# Reshaping a minibinder for an AbiEii/AbiGii nucleotidyl transferase

Our target was a nucleotidyl transferase of the AbiEii/AbiGii toxin family from an unclassified Caldicellulosiruptor, possibly a single domain of the full protein. Its site was mostly helical, with a few loop residues, and a 66-residue minibinder met it with two helices. Every structure and outcome here was computed, and no affinity was measured.

Target sequence: MLSELFNKALLILDCAKIPEEEWTFGGGTALSLYFHHRESKDIDIFLTEAQYLPFLSPRLNEVAREIVDDYTEASNFVKLRFPEGEIDFVVAPYLTKDYCQIMEINGRKVRLETPEEIIVKKLFYRAENLKIRDIVDITIVYRERKNQVKTIFFIDLSKN

Starting binder: MSESKKKLKKELENAKDFLKFLREAIKEEKKSSSKKKSSKKKLIKFINLYKAVKQEIKEYEAILKD

This is the structural model for those sequences.
Amino acid sequence: MLSELFNKALLILDCAKIPEEEWTFGGGTALSLYFHHRESKDIDIFLTEAQYLPFLSPRLNEVAREIVDDYTEASNFVKLRFPEGEIDFVVAPYLTKDYCQIMEINGRKVRLETPEEIIVKKLFYRAENLKIRDIVDITIVYRERKNQVKTIFFIDLSKN
Amino acid sequence: MSESKKKLKKELENAKDFLKFLREAIKEEKKSSSKKKSSKKKLIKFINLYKAVKQEIKEYEAILKD
């Protein structure tokens, strides 16, 4: 189920001809690959170039058109809704210096966001609407990456 | 003490340590918030996280009290 939804995201990205260096895998599901701390089904893909978003929408993406009917499109995201979960393509800047690492997933080299980047995004983009699972995620990363979290909160926050 | 209570006590101590760290982060962000609009937004985010972690601590303490 998770692997299948991620494969759908890859097919959509390939259809749009978006190079691997232009996007990252983030959010709660990416975090679960590090810590296996909870189940997570949604796929969150981050990009920095807004010009890519129209080509991820069912309006212009042939693969997306064939596999999804239920979607929301905005200036900074495209959300695709499936019975098994959601795929979010989100345009947002990365918030930490070393924000990703290469991981092989299903035979593909994927730019996987670091735990630190994932939780800083949750804090900065979702702070007024933090869910319980977001608190669990942030607290786990603090436990597992304490010095890195402290460095980011004290040092990198002064530059935002 | 049972193993599940020992684990919960460790999680409580982690949450308390995180709360202490968040208090320090909020203090530092208050020093810079008068300079930038983005610093005020960060301060609000830290305060919201602080409140959420504090509530989590109350939940853990209630479970351990029985």

All replacements were in the binder. Each mutant was built from and compared with the reference, the best design up to that point.

## D17F

Bearing the D17F replacement, the binder was predicted to bind far less strongly. In the first helix, D17 had rested against the target's Y142, hydrogen-bonded to it and formed a salt bridge with target K146. Phenylalanine brought bulk and no polar group, which may have suited this spot poorly, but the mutant had no reliable pose to inspect. We kept D17.

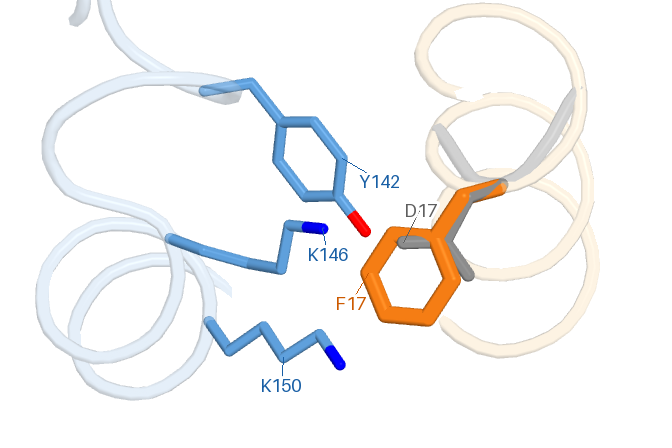
D17F laid onto the earlier design's pose near target Y142, K146 and K150, with the old side chain gray, the new one orange and target residues blue. These views use one predicted model apiece and draw its polar contacts as dashes; only those that persist from model to model count as bonds in the text.

## K45Y

The predicted outcome for K45Y, against the reference, was a large loss. K45, in the second helix, had lain along the target's L123, F124 and A127 and hydrogen-bonded to the F124 backbone. A rigid ring probably could not copy lysine's flexible reach, though the mutant could not be placed with confidence. K45 stayed.

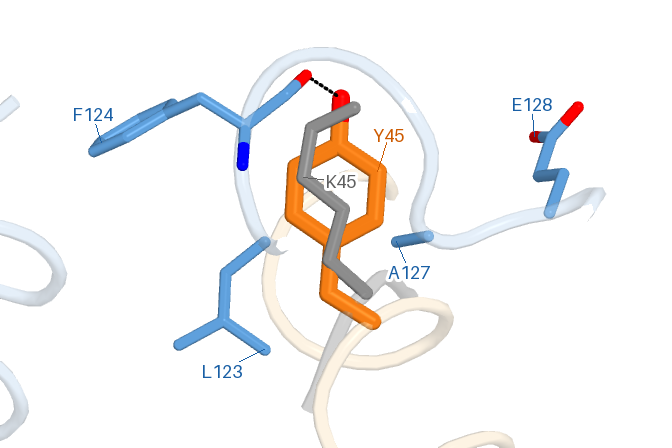
K45Y beside target L123, F124, A127 and E128.

## E11L

If edited by E11L, the binder was expected to bind less strongly. The first-helix glutamate had formed a salt bridge with the target's R143, whereas leucine only grazed I140 and R143. It apparently gave up a charge pair for very little packing, and we left it behind.

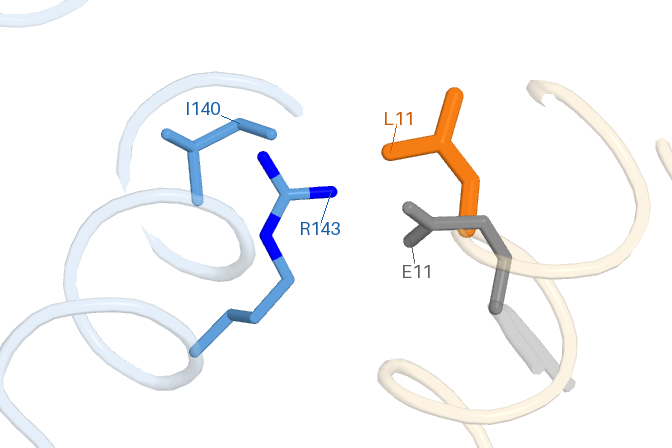
E11L near target I140 and R143.

## D17K

With D17K, the modelled binder held the target less firmly. Aspartate's bonds to target Y142 and K146 disappeared, and lysine merely brushed Y142. A longer, positive side chain near K146 was plausibly unwelcome. The reference did not change.

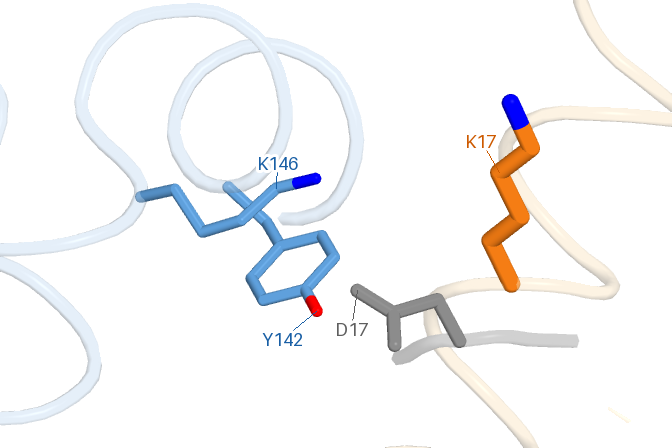
D17K near target Y142 and K146.

## F46L

F46L was predicted to be roughly neutral for binding. In the second helix, F46 had touched the target's L123 and F153, while leucine reached only F153. A smaller hydrophobic residue seemed adequate here, but it offered no advantage, so F46 remained.

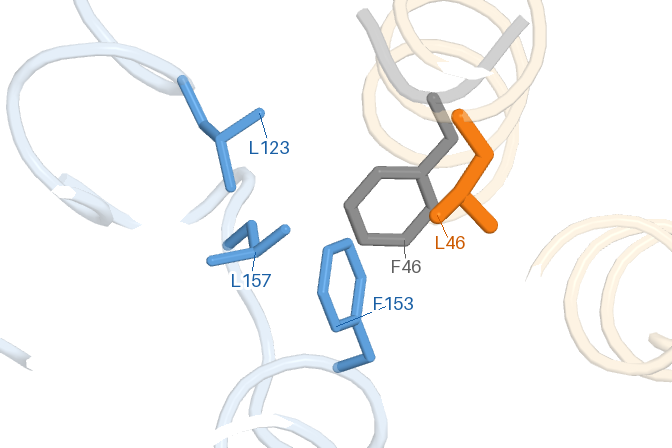
F46L among target L123, F153 and L157.

## A52W

The predicted effect of A52W on affinity was detrimental. Tryptophan sat against the target's I135, as the second-helix alanine had, and across the interface binder F21 lost touch with target F154. The large ring may have nudged the binder out of position. We kept alanine.

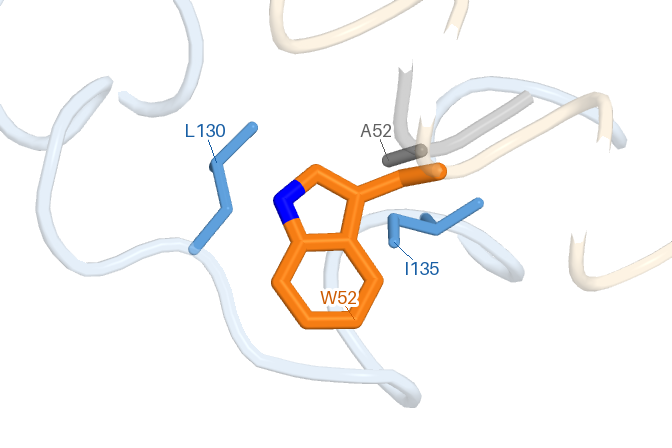
A52W near target L130 and I135.

## E11Q and F18I

Bearing E11Q and F18I, the binder was predicted to bind much more weakly. These first-helix replacements removed the charge that paired with target R143 and the ring that lay against target I138 and Y142. No dependable pose emerged, and we could not divide the blame. Neither was kept.

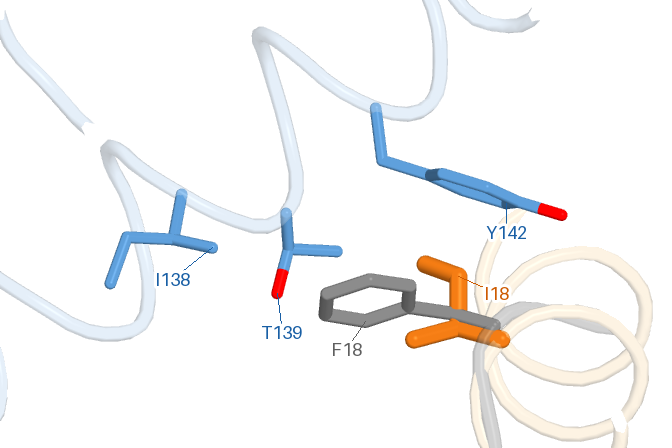
F18I laid onto the earlier design's pose, with target I138, T139 and Y142.

## F18S

For F18S, the computed outcome was a large loss relative to the reference. Small, polar serine could hardly cover the target's I138 and Y142 as phenylalanine had. The mutant's placement was uncertain, but this single change suggested that the interface depended on hydrophobic bulk here. F18 stayed.

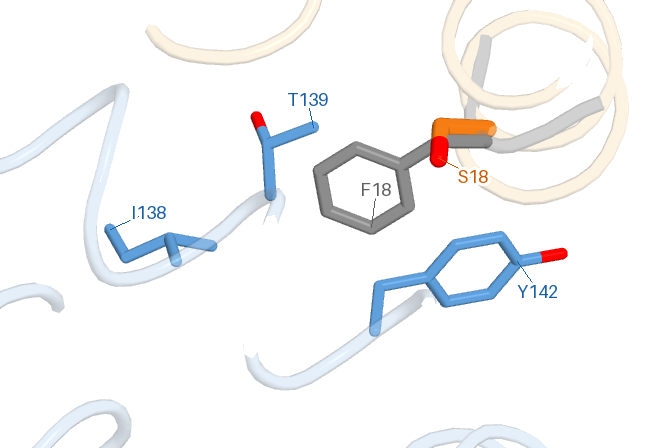
F18S laid onto the earlier design's pose, with target I138, T139 and Y142.

## E28Y and E56D

Once edited by E28Y and E56D, the binder was expected to bind far less strongly. E28, in the first helix, had just skimmed target F154, and E56, in the second, had leaned on target I135. One side chain became aromatic and the other shorter. Those modest contacts did not explain the drop, and there was no trustworthy new pose. We discarded both.

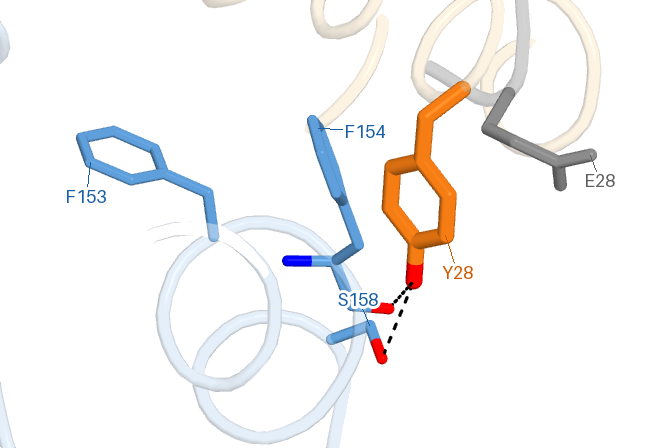
E28Y near target F153, F154 and S158.

## D17N

With D17N, the binder held the target far more firmly in the prediction. Yet asparagine gave up the hydrogen bond to target Y142 and the salt bridge to K146, keeping only a glancing touch on Y142. The gains came nearby: binder N14 settled against target T139 and hydrogen-bonded to R143, and binder F21 reached target V149.

Phenylalanine and lysine had also lacked aspartate's charge, so removing it was not enough. Perhaps a compact, neutral, polar residue let the helix seat better where larger ones could not. This mutant became the reference.

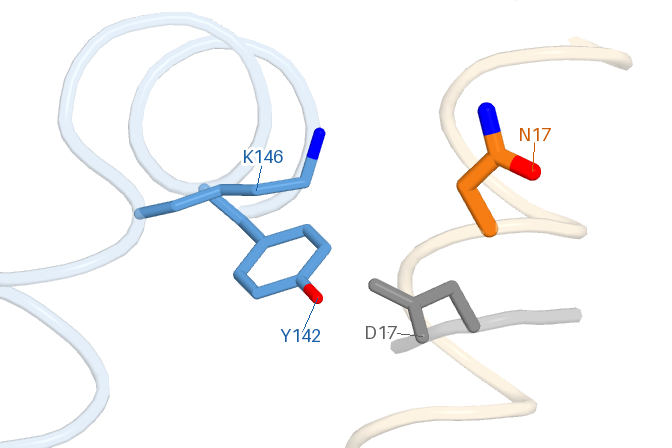
D17N near target Y142 and K146.

## L49Q

L49Q was a large loss for predicted binding. In the new reference, this second-helix leucine had nestled against the target's L123 and F153. A polar amide probably fitted badly between those hydrophobic side chains, although no credible pose was available to confirm it. We kept L49.

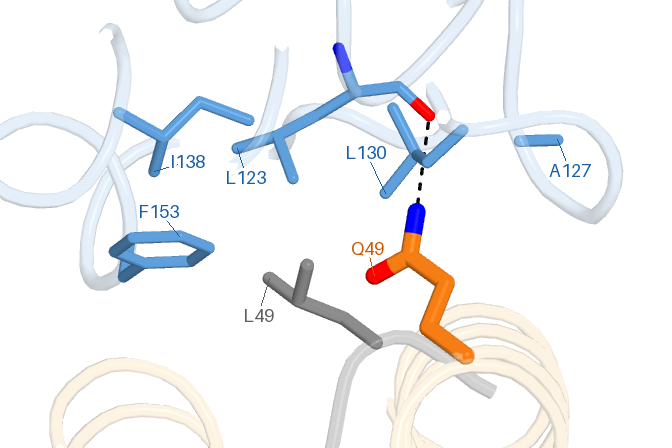
L49Q among target L123, A127, L130, I138 and F153.

## K10Y

The expected effect of K10Y on affinity was strongly detrimental. K10, in the first helix, had placed its positive charge close to the target's R143. Tyrosine removed that likely repulsion, so the old contact did not account for the result, and the mutant's pose was unresolved. It was dropped.

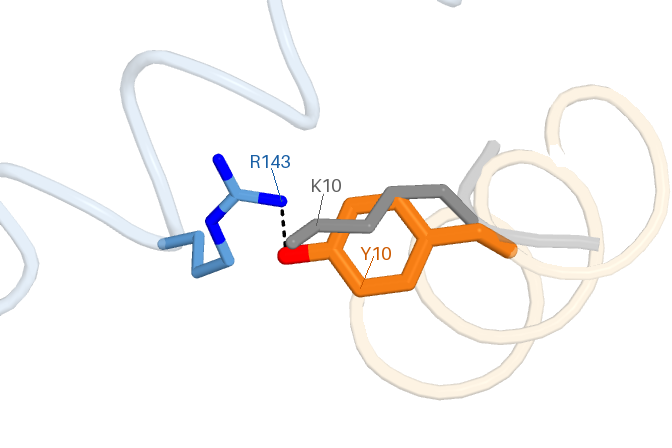
K10Y near target R143.

## K42M

Bearing K42M, the binder was predicted to bind about as strongly as the reference. In the second helix, K42 had hydrogen-bonded to the backbone of target F153 and touched L157. Methionine lost that bond but contacted both F124 and L157, while binder K45 and F46 picked up target L123. The extra packing may have offset the missing bond. K42 remained.

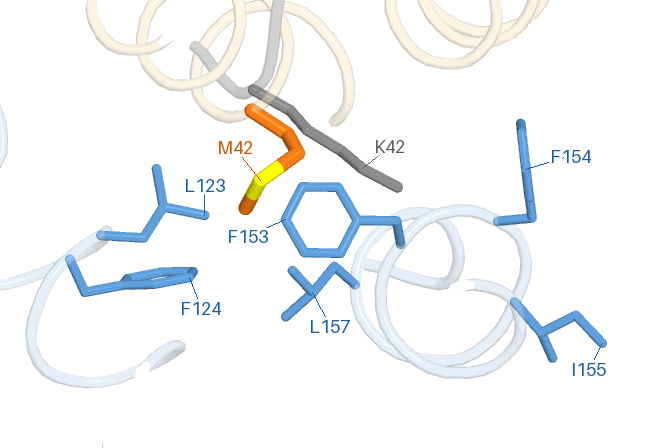
K42M with target L123, F124, F153, F154, I155 and L157.

## F21Y and E28L

The modelled outcome for F21Y with E28L was a large loss against the reference. Binder F21 had been surrounded by the target's Y142, V149, K150, F153 and F154, and E28 had rested on F154. A hydroxyl might have been hard to accommodate in that snug setting, but the pair gave no convincing pose and E28L could equally have contributed. Neither went forward.

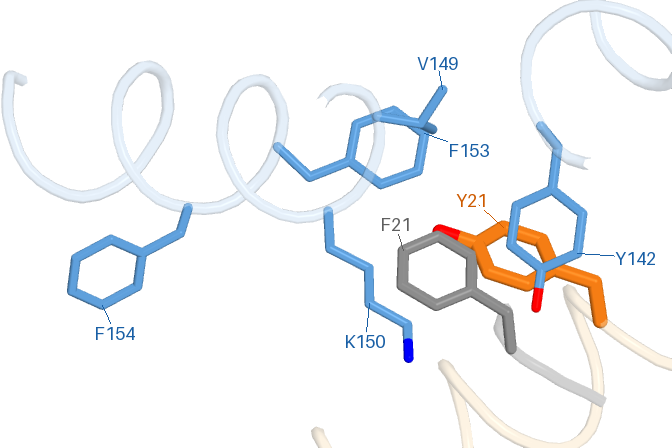
F21Y among target Y142, V149, K150, F153 and F154.

## K10E and E56L

If given K10E and E56L, the binder was expected to bind more strongly. E10 turned the like-charge encounter with target R143 into a salt bridge, something tyrosine could not have offered. L56 met target I132 and I135, as glutamate had, but with a wholly hydrophobic side chain. Binder K7 also gained a hydrogen bond to the backbone of target H37, and binder K45 and F46 gained contact with target L123.

Both replacements made chemical sense, but neither was tested alone, so the credit belonged to the pair. This mutant became the reference, carrying D17N with it.

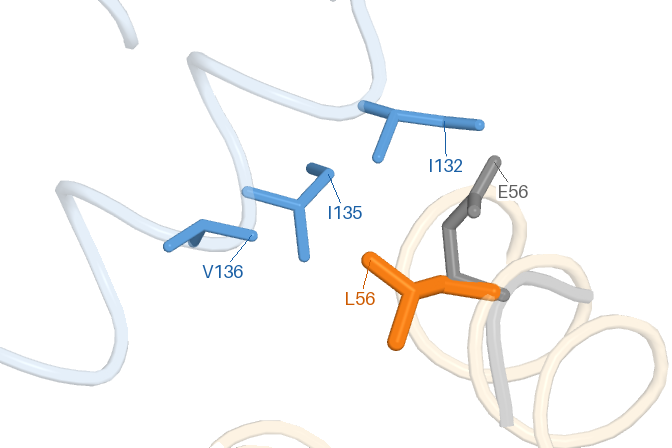
E56L beside target I132, I135 and V136.

## A15L and A25V

With A15L and A25V, the binder was predicted to hold the target less firmly. In the first helix, L15 pressed on target T139, which alanine had scarcely reached, and V25 added target F153 to its contact with F154. Meanwhile binder N14 lost T139, binder K45 lost target L123, and binder K42 traded its bond to the target's F153 backbone for bonds to the L157 and S158 backbones. The added bulk seemed to displace existing contacts, and we rejected the pair.

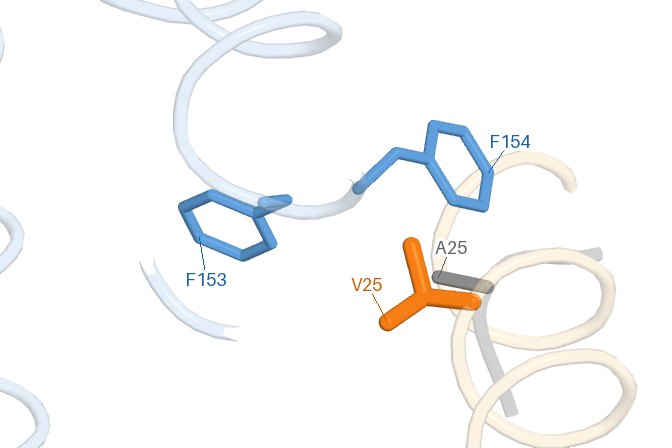
A25V, made together with A15L, near target F153 and F154.

## F46Y and A52F

Together, F46Y and A52F were a loss for computed binding. Y46 hydrogen-bonded to the backbone of target F153 and kept its packing on F153 and L157, but let go of L123. F52 spread from target I135 onto L130 and K131. On the other helix, binder F21 lost target V149 and F154, and binder A25 lost F154. This echoed A52W, hinting that a ring at 52 disturbed the first helix, though F46Y might have shared responsibility. We kept neither.

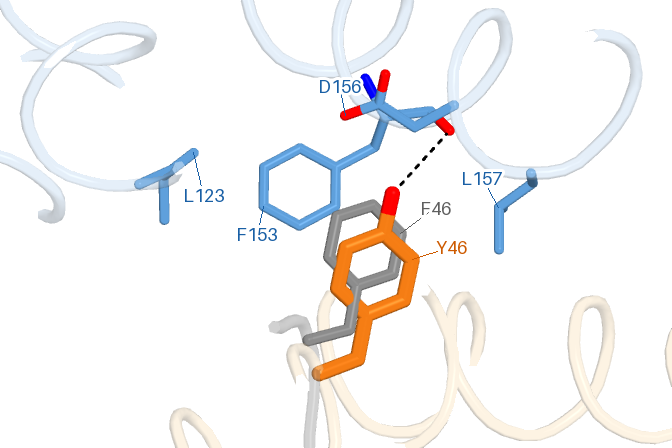
F46Y with target L123, F153, D156 and L157.

## A25V

For A25V alone, essentially no effect on affinity was expected. Valine again touched target F153 as well as F154, and binder K42 again moved its bonds to the target's L157 and S158 backbones. Binder K45 lost target L123 and binder L49 lost target F153, so gains and losses seemed to cancel. This pointed to A15L, at least alongside V25, as the cause of the earlier pair's decline, perhaps by crowding N14 away from target T139. A25 stayed.

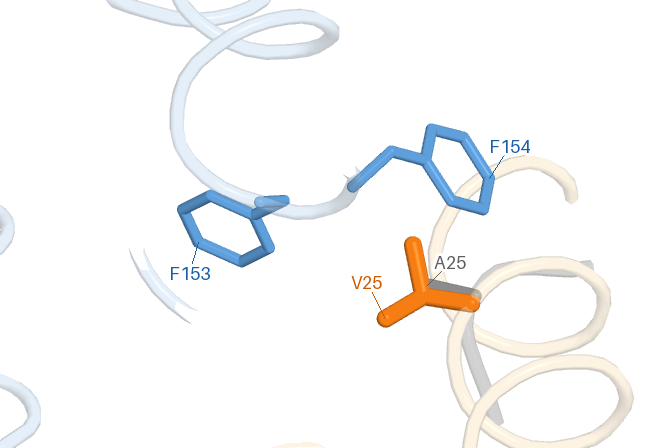
A25V near target F153 and F154.

## The final design

The best design carried K10E, D17N and E56L. It was predicted to bind far better than the starting binder, with a confidently modelled interface.

Final binder: MSESKKKLKEELENAKNFLKFLREAIKEEKKSSSKKKSSKKKLIKFINLYKAVKQLIKEYEAILKD

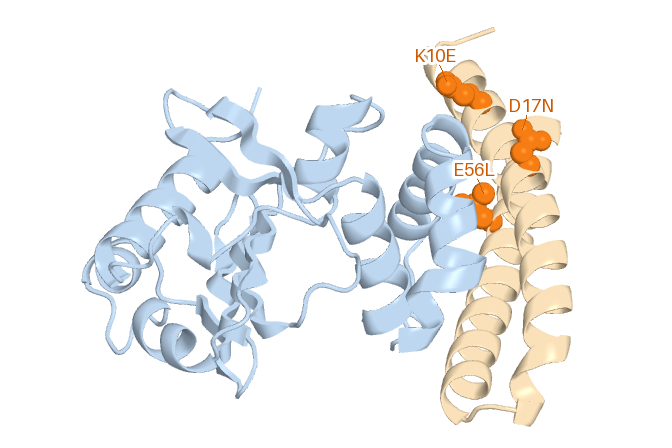
The whole final complex, with the target pale blue, the binder pale orange and side chains that differ from the start as orange spheres.

## What this target wanted from a binder

The predictions favored a hydrophobic center. Binder F18 covered target I138, T139, Y142 and F153, and binder F21 sat among target Y142, V149, K150, F153 and F154. From the second helix, F46 and L49 met target L123 and F153. Leucine was tolerated at 46, but polar replacements at 18 or 49 fared very badly.

Around that center, they favored compact, neutral asparagine at binder position 17, with N14 hydrogen-bonded to target R143. Glutamate at 10, facing R143, and leucine at 56, facing target I132 and I135, helped as a pair. Glutamate was worth keeping at 11, as was lysine at 45 against target F124, while 42 accepted methionine and 25 accepted valine.

The predictions argued against phenylalanine or lysine at binder position 17, tyrosine at 10 or 45, and added bulk at 52 and probably 15. They favored modest side chains at these last two positions, where larger ones came with lost contacts elsewhere in the interface.